Engineer: An isoleucine sits on a strand between an arginine and a phenylalanine, at the site in question on ribosomal protein bL19 from Thermus.

The target sequence is: MNRGALIKLVESRYVRTDLPEFRPGDTVRVSYKVKEGNRTRIQDFEGIVIRIRRNGFNTTFTVRKVSYGVGVERIFPLHSPLIQKIDIVQRGRARRAKLYFIRNLSDREIRRKLRADRKRIDQDRAAERAAKEEAQKAQEPKASQE

The starting minibinder is: MKILREYIKTFKSGLILYIVLYDDDGDIYIFVKVTNKNGEVIDKFLWMFPEDDDDDDDDDYYWDYDFFFDTYVEMFVDVLEELDQ

A model of the two together, with the target as the first chain:
């Protein structure tokens, strides 16, 4: 067996292509699997992407939220099978790739610095309409026959 | 070197998977090794968790090492169980 062949197989099997593209400044909701005793649960973490550290298969991203007045941050491995899905809640316009400065800002100041990215929001809505229309065409073979 | 978590599993093929999360002088690593029934190393890799961001004054970040460890365990167990077929 060639050295590295198993590692490459694992990476090729688990690379994620089903996740949306997002950038620092976007608000995302990460749904991920958590084991609690004998159970596996889906838990959500919704917040602003403040950092994406690109490193091929080992790419990570950091999400920050304020929960009951306390800042909470998590770093996620992008290609983990434990991530069930990532939803884009809002596209934000950021001038920097690293948004650590928002840790010291109020909600009002954050909204001012991370204004909605109208262009990408409109692109998302157009893509959603196109995908919905394509799915409806796939589900209507009997209707078109009639 | 301080071992934080370990995982070991022997598969029907005779392959043995070993995964360890460890701390070496403050640097955190995940090491993966697969050996056959004869003790020969089939594959291995070492991953060091990325360190600081050197262009900002803000250097706080929090790794959930258990989530990353569980990720590697799930991926490798799944692949090796498939190879048992």
């Amino acid at each position: 067996m060639n050295r590295g062949a198993l590692i490459k197989l694992v990476e090729s099997r688990y690379v994620r292509t089903d996740l949306p593209e997002f950038r620092p400044g976007d608000t995302v909701r990460v749904s991920y699997k958590v084991k609690e005793g004998n159970r596996t649960r889906i838990q959500d973490f919704e917040g602003i992407v403040i950092r994406i550290r690109r490193n091929g298969f080992n790419t990570t991203f950091t999400v920050r939220k304020v929960s009951y007045g306390v800042g909470v941050e998590r770093i996620f491995p992008l290609h983990s099978p434990l991530i069930q899905k990532i939803d884009i809640v809002q596209r934000g316009r950021a001038r920097r790739a690293k948004l650590y400065f928002i840790r010291n800002l109020s909600d009002r100041e954050i909204r001012r610095k991370l204004r909605a990215d109208r262009k990408r929001i409109d692109q998302d809505r157009a893509a959603e309409r196109a995908a919905k229309e394509e799915a409806q065409k796939a589900q209507e073979p009997k209707a078109s026959q009639e | 070197m301080k071992i934080l978590r370990e995982y070991i599993k022997t598969f029907k093929s005779g392959l043995i998977l070993y995964i360890v999360l460890y701390d070496d002088d403050g640097d955190i690593y995940i090491f993966v090794k697969v050996t056959n029934k004869n003790g020969e190393v089939i594959d291995k890799f070492l991953w060091m968790f990325p360190e600081d961001d050197d262009d900002d004054d803000d250097d706080d970040y929090y790794w959930d090492y258990d989530f990353f460890f569980d990720t590697y365990v799930e991926m490798f167990v799944d692949v090796l169980e498939e190879l048992d077929q």

What kind of evidence do we have?

Analyst: Every structure and binding outcome here is a computed prediction, and none is an experimental measurement.

Engineer: Take F67Y, in the binder's helix, where phenylalanine rests against the target's Y32, P77 and L82.

Analyst: It is predicted to bind worse, and no reliable pose emerges. The added hydroxyl may be unwelcome in that largely nonpolar patch. F67 stays.

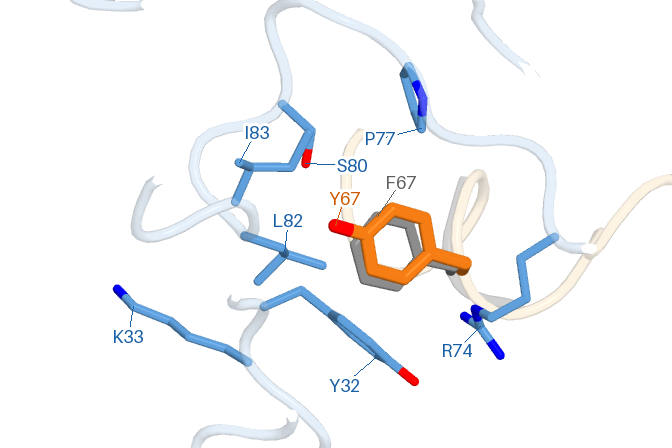
F67Y near target Y32, P77 and L82, with the old side chain gray, the new one orange and target residues blue. Only one of the repeated predictions is pictured each time, with dashes for its possible hydrogen bonds; the text counts only contacts that most of the models share.

Engineer: What about I42L+F76H? The binder's I42, on a strand, touches target M1, and its helical F76 touches target I7 and V10.

Analyst: The pair is predicted to bind worse, with its placement uncertain, and is dropped. A polar histidine plausibly suits those aliphatic residues poorly, but neither substitution is tested alone.

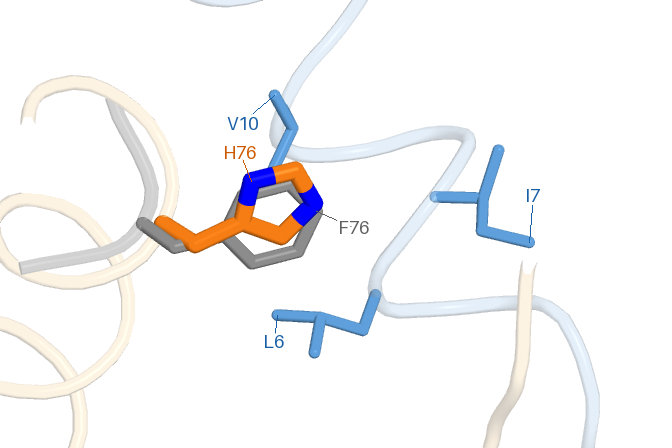
F76H beside target L6, I7 and V10.

Engineer: D56E lengthens an acid in the binder's loop that only grazes target Y100. Does that matter?

Analyst: Predicted binding is about the same. Glutamate also just grazes Y100, so extra reach seems to add nothing. D56 stays.

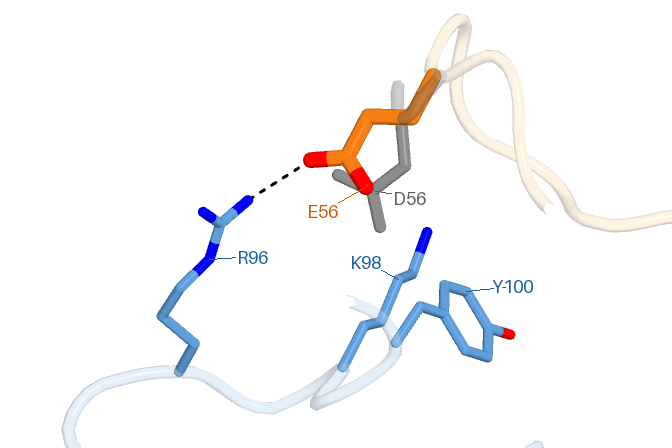
D56E with target R96, K98 and Y100.

Engineer: In that loop, D53 forms a salt bridge with target K98 and leans on Y100. What does D53N do?

Analyst: It is predicted to bind about as well. Asparagine keeps no lasting contact, which suggests the bridge is dispensable. The starting design remains the reference.

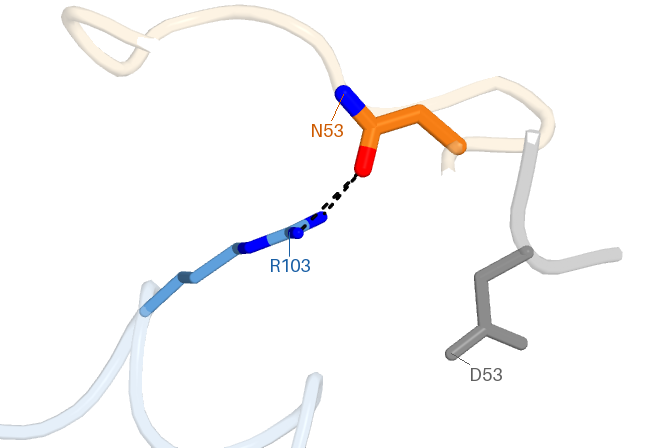
D53N near target R103, with the old binder laid onto the new pose.

Engineer: And D57N, at a loop position with no stable target contact?

Analyst: This design is predicted to bind better and becomes the best design so far. N57 brushes target R103, and binder D53 gains a salt bridge to target R53. Removing a charge from such an acidic loop may help it settle, though the contacts offer little explanation.

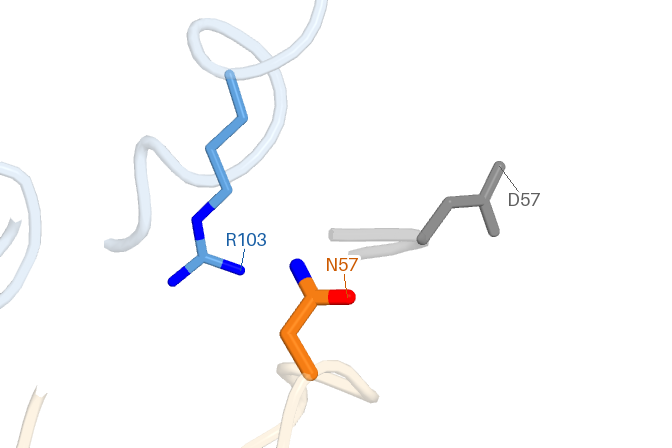
D57N near target R103, with the old binder overlaid on the new pose.

Engineer: Y72, in the binder's helix, hydrogen bonds to target N58. How does Y72N compare?

Analyst: There is little change in predicted binding. N72 has no steady partner, and binder D53 loses its bridge to target R53, so neither interaction looks essential. Y72 is retained.

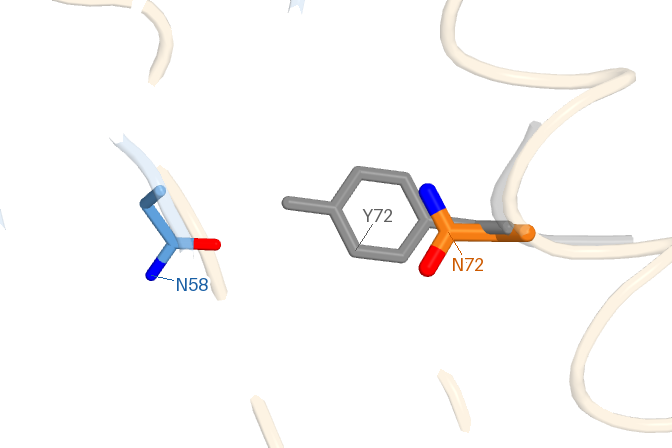
Y72N beside target N58.

Engineer: D43, on a binder strand, hydrogen bonds to the target backbone from G4 through I7. What happens with D43Y?

Analyst: It is predicted to bind far worse, with no trustworthy pose, so D43 stays. A carboxylate can cap the exposed backbone NH groups at the start of a helix. Tyrosine probably loses that cap and crowds the spot.

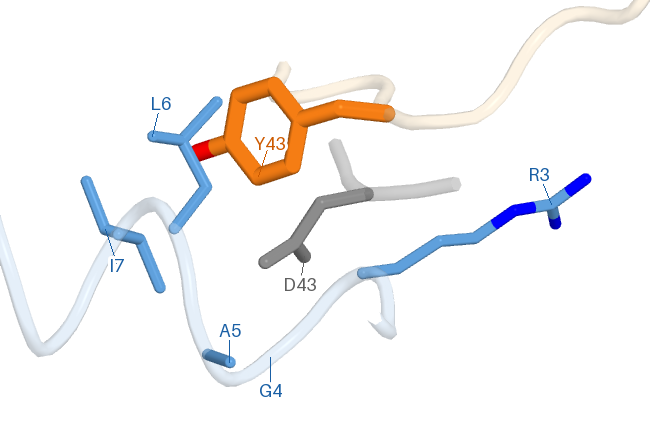
D43Y against target R3 through I7.

Engineer: How about Y72W, replacing the tyrosine that bonds to target N58 with a larger ring?

Analyst: Binding is predicted to be much the same, and it is not adopted. Tryptophan only skims N58, while binder F76 picks up target L6. With both smaller and larger residues tolerated, this position seems permissive.

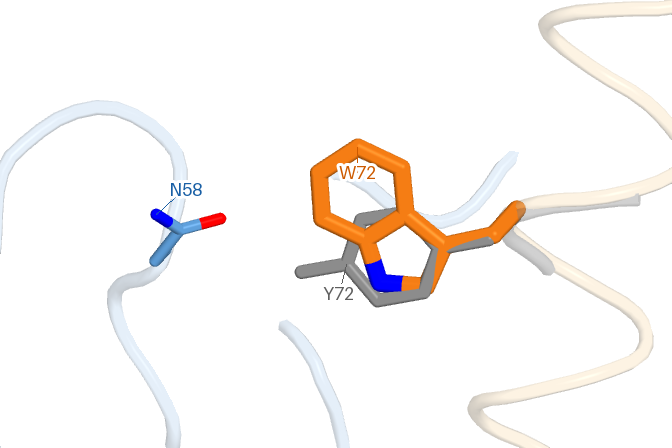
Y72W next to target N58.

Engineer: D64M changes a helix residue that forms a salt bridge with target R74. What follows?

Analyst: The design is predicted to bind better and is now the best design so far. Methionine lies against target I75, and covering that hydrophobic side chain may be worth more than an exposed ion pair. The loop's contacts shift too: binder D52 pairs with target R51 and K98, and binder D56 with target R103, while binder D53 releases target R53.

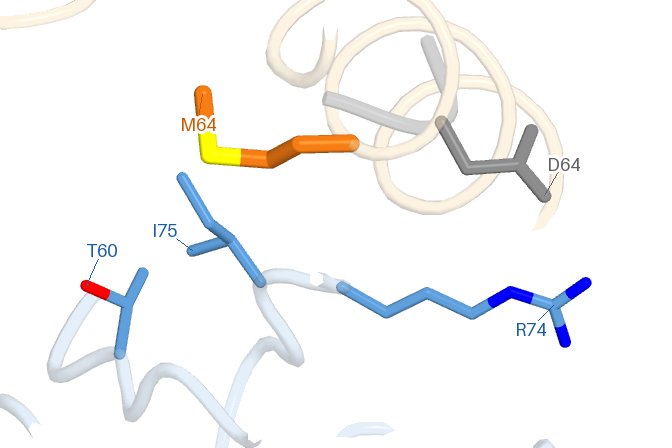
D64M with target T60, R74 and I75.

Engineer: Consider L46I+F67D. The binder's strand residue L46 hardly reaches target M1, while F67 now contacts target Y32, F76, P77, L82 and I83.

Analyst: Together they are predicted to bind worse, and both are discarded. I46 remains marginal. D67 touches P77 and hydrogen bonds to target S80 but abandons the rest of the patch, and binder T71 loses S80. Putting a charge on that nonpolar surface is the likelier cause, though it is not isolated.

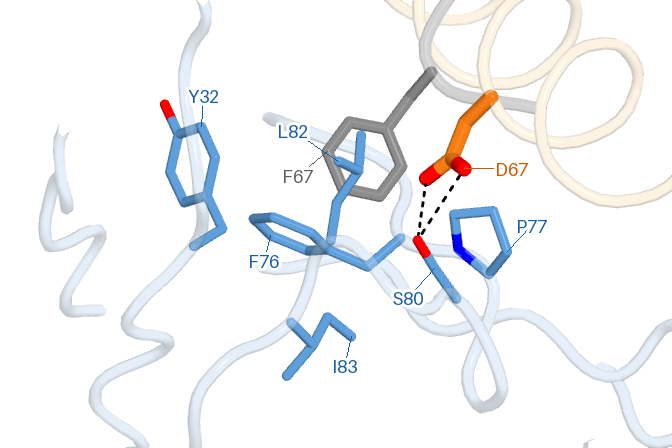
F67D among target Y32, F76, P77, S80, L82 and I83.

Engineer: What if that phenylalanine, with the same neighbors, undergoes F67M instead?

Analyst: That is predicted to bind better, making it the best design so far. Methionine contacts target F76, P77 and L82, and binder W63 gains target I75. A flexible, nonpolar chain may fit here more comfortably than a rigid ring, without the polarity that tyrosine or aspartate brings.

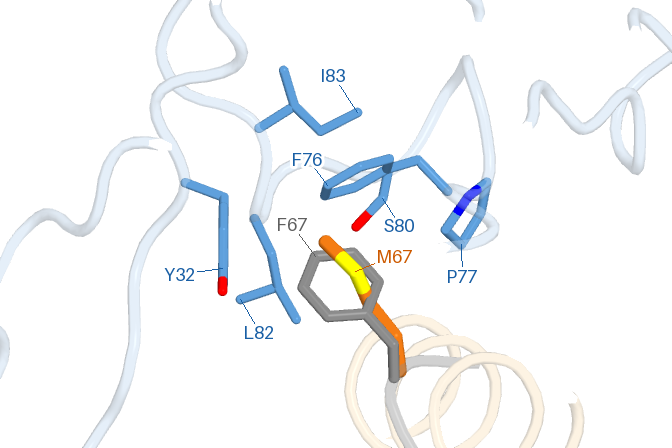
F67M facing target Y32, F76, P77 and L82.

Engineer: Binder D43 currently bonds to the backbone of target A5 and L6 and touches G4. What does D43E give?

Analyst: Predicted binding holds roughly level, so D43 stays for this comparison. Glutamate bonds to the backbone of G4 and L6 and reaches I7. Either acid appears able to cap the helix.

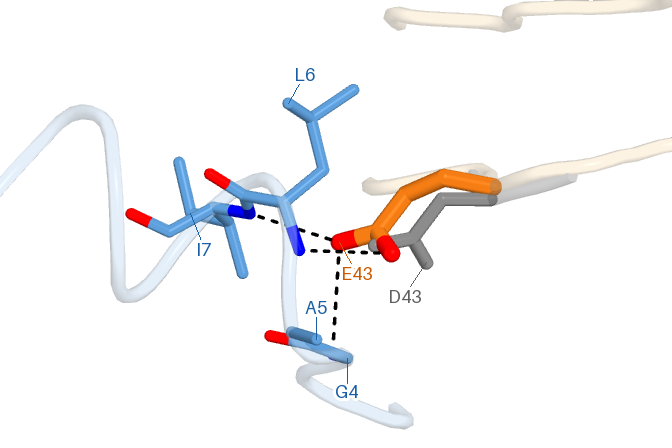
D43E at target G4, A5, L6 and I7.

Engineer: And D43E+D56Y? Binder D43 has those same contacts, and D56 is paired with target R103.

Analyst: The combination is predicted to bind better and carries forward as the best design so far. E43 bonds to the target's G4 backbone. Y56 hydrogen bonds to target T62 and Y100 and lies against both, as well as I75. Since D43E alone changes little, tyrosine probably supplies the gain, its ring covering surface that the small acid could not.

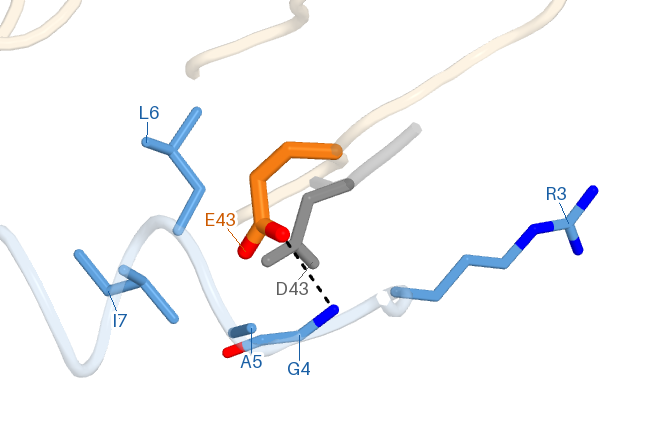
D43E alongside target R3 through I7.

Engineer: F68, in the binder's helix, sits against target N58, T60 and P77. How does F68T fare?

Analyst: It is predicted to bind worse, so F68 remains. Threonine scarcely reaches P77 and likely leaves a gap where the ring was. Its branched side chain is also less suited to a helix.

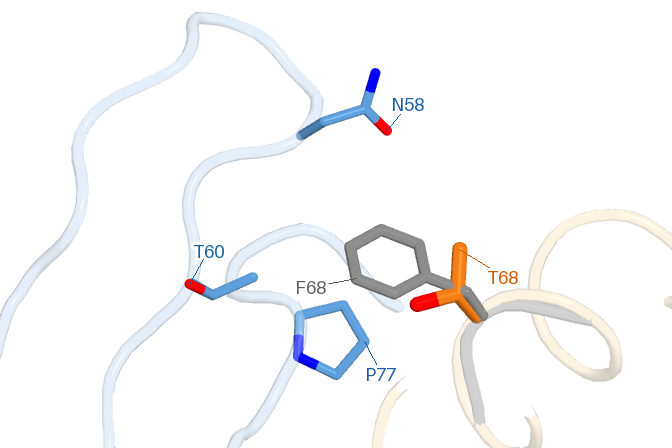
F68T with target N58, T60 and P77.

Engineer: W47F shrinks a ring on the binder's strand that touches target N58. Any effect?

Analyst: The two versions are predicted to bind similarly, and W47 is kept. Phenylalanine still meets N58, so the smaller ring appears sufficient.

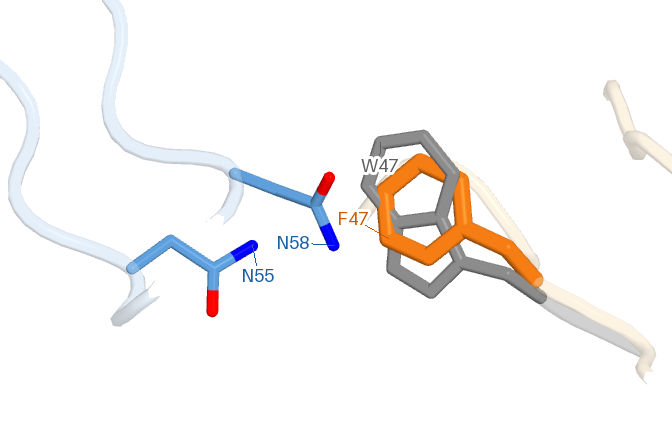
W47F near target N55 and N58.

Engineer: What about W63Q? This helical tryptophan spans target Y32, R74, I75 and F76.

Analyst: With glutamine, the design is predicted to bind worse. Q63 makes a hydrogen bond to R74, which apparently cannot replace the broad packing of the indole ring. W63 stays.

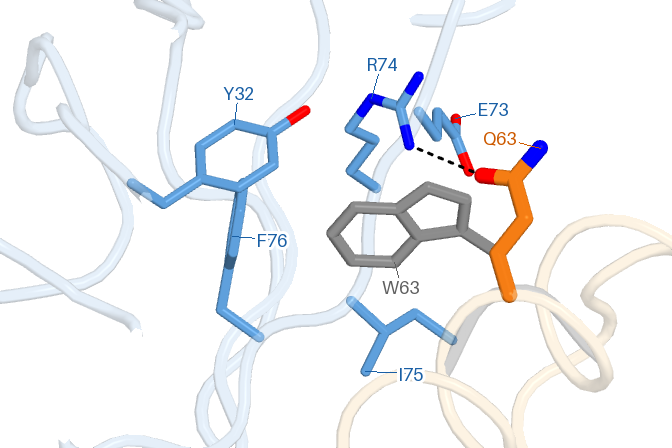
W63Q beside target Y32, R74, I75 and F76.

Engineer: V41D+P50D changes loop residues with only faint contacts, V41 to target R3 and P50 to target R53 and N55. What is the result?

Analyst: Binding is predicted to be essentially unchanged, and neither is kept. D41 finds no steady partner. D50 gains a salt bridge and a backbone hydrogen bond with target R53, but binder E51 and D52 lose their hold on it. That looks like an exchange of partners with no net benefit.

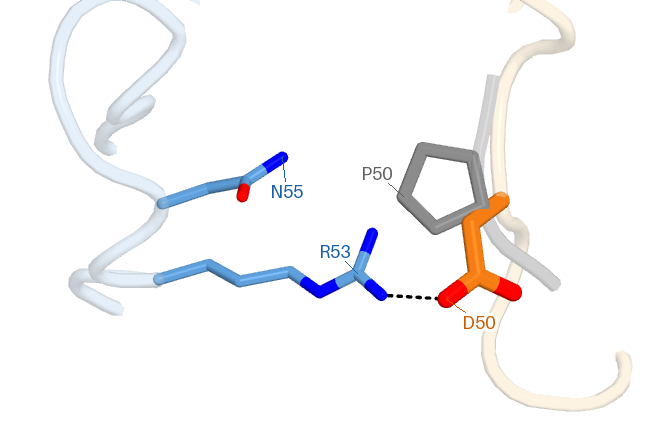
P50D with target R53 and N55.

Engineer: How does P50E+E51V+T71S do? In the binder's loop, P50 grazes target R53 and N55, and E51 makes a backbone hydrogen bond with R53. In the helix, T71 bonds to target S80.

Analyst: It is predicted to bind better and becomes the best design so far. E50 takes over the backbone bond to R53, V51 only brushes that arginine, and S71 preserves the bond to S80. Binder E43 adds a bond to the target's L6 backbone, and binder D55 meets target Y100, though other loop contacts disappear. The contacts reveal no clear cause, and no single substitution can take the credit.

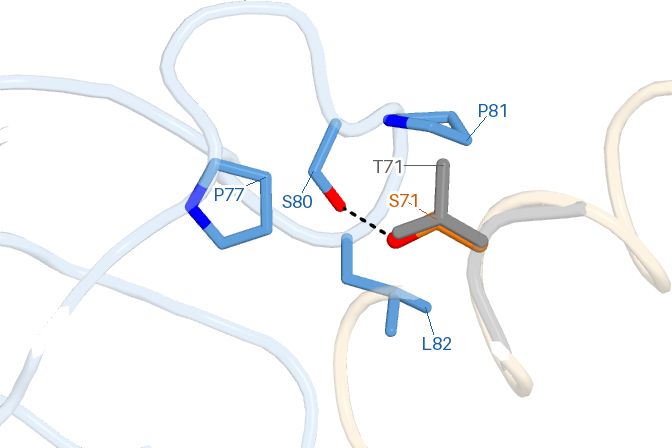
T71S near target P77, S80, P81 and L82.

Engineer: Which design comes out best overall?

Analyst: That last one, carrying D43E+P50E+E51V+D56Y+D57N+D64M+F67M+T71S. It is predicted to bind far better than the start, with a confidently modelled interface.

Its sequence is: MKILREYIKTFKSGLILYIVLYDDDGDIYIFVKVTNKNGEVIEKFLWMFEVDDDDYNDDDYYWMYDMFFDSYVEMFVDVLEELDQ

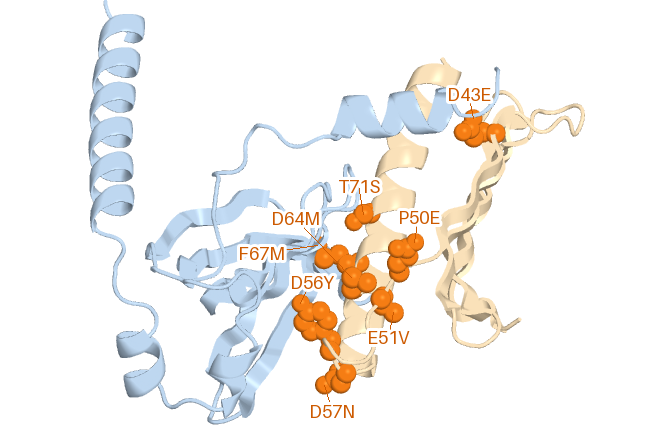
The final complex, with the target pale blue, the binder pale orange and side chains that differ from the start as orange spheres.

Engineer: So what does this target want from a binder?

Analyst: The predictions favor a helix with a nonpolar face covering the target's Y32, I75, F76, P77 and L82. On the binder, that means tryptophan at 63, flexible methionines at 64 and 67, and phenylalanine at 68. A loop tyrosine at 56 extends the coverage to target T62 and Y100. Farther along, binder M75, F76, V79 and L80 cover the target's first helix, though none is tested alone.

They also favor an acid at binder position 43, either aspartate or glutamate, to cap that target helix. Positions 47 and 72 tolerate the changes tried, neutral asparagine is preferred to aspartate at 57, and individual salt bridges from the loop seem interchangeable. What they discourage is a bulky ring at 43, polar groups at 67, and smaller polar residues in place of the rings at 63 and 68.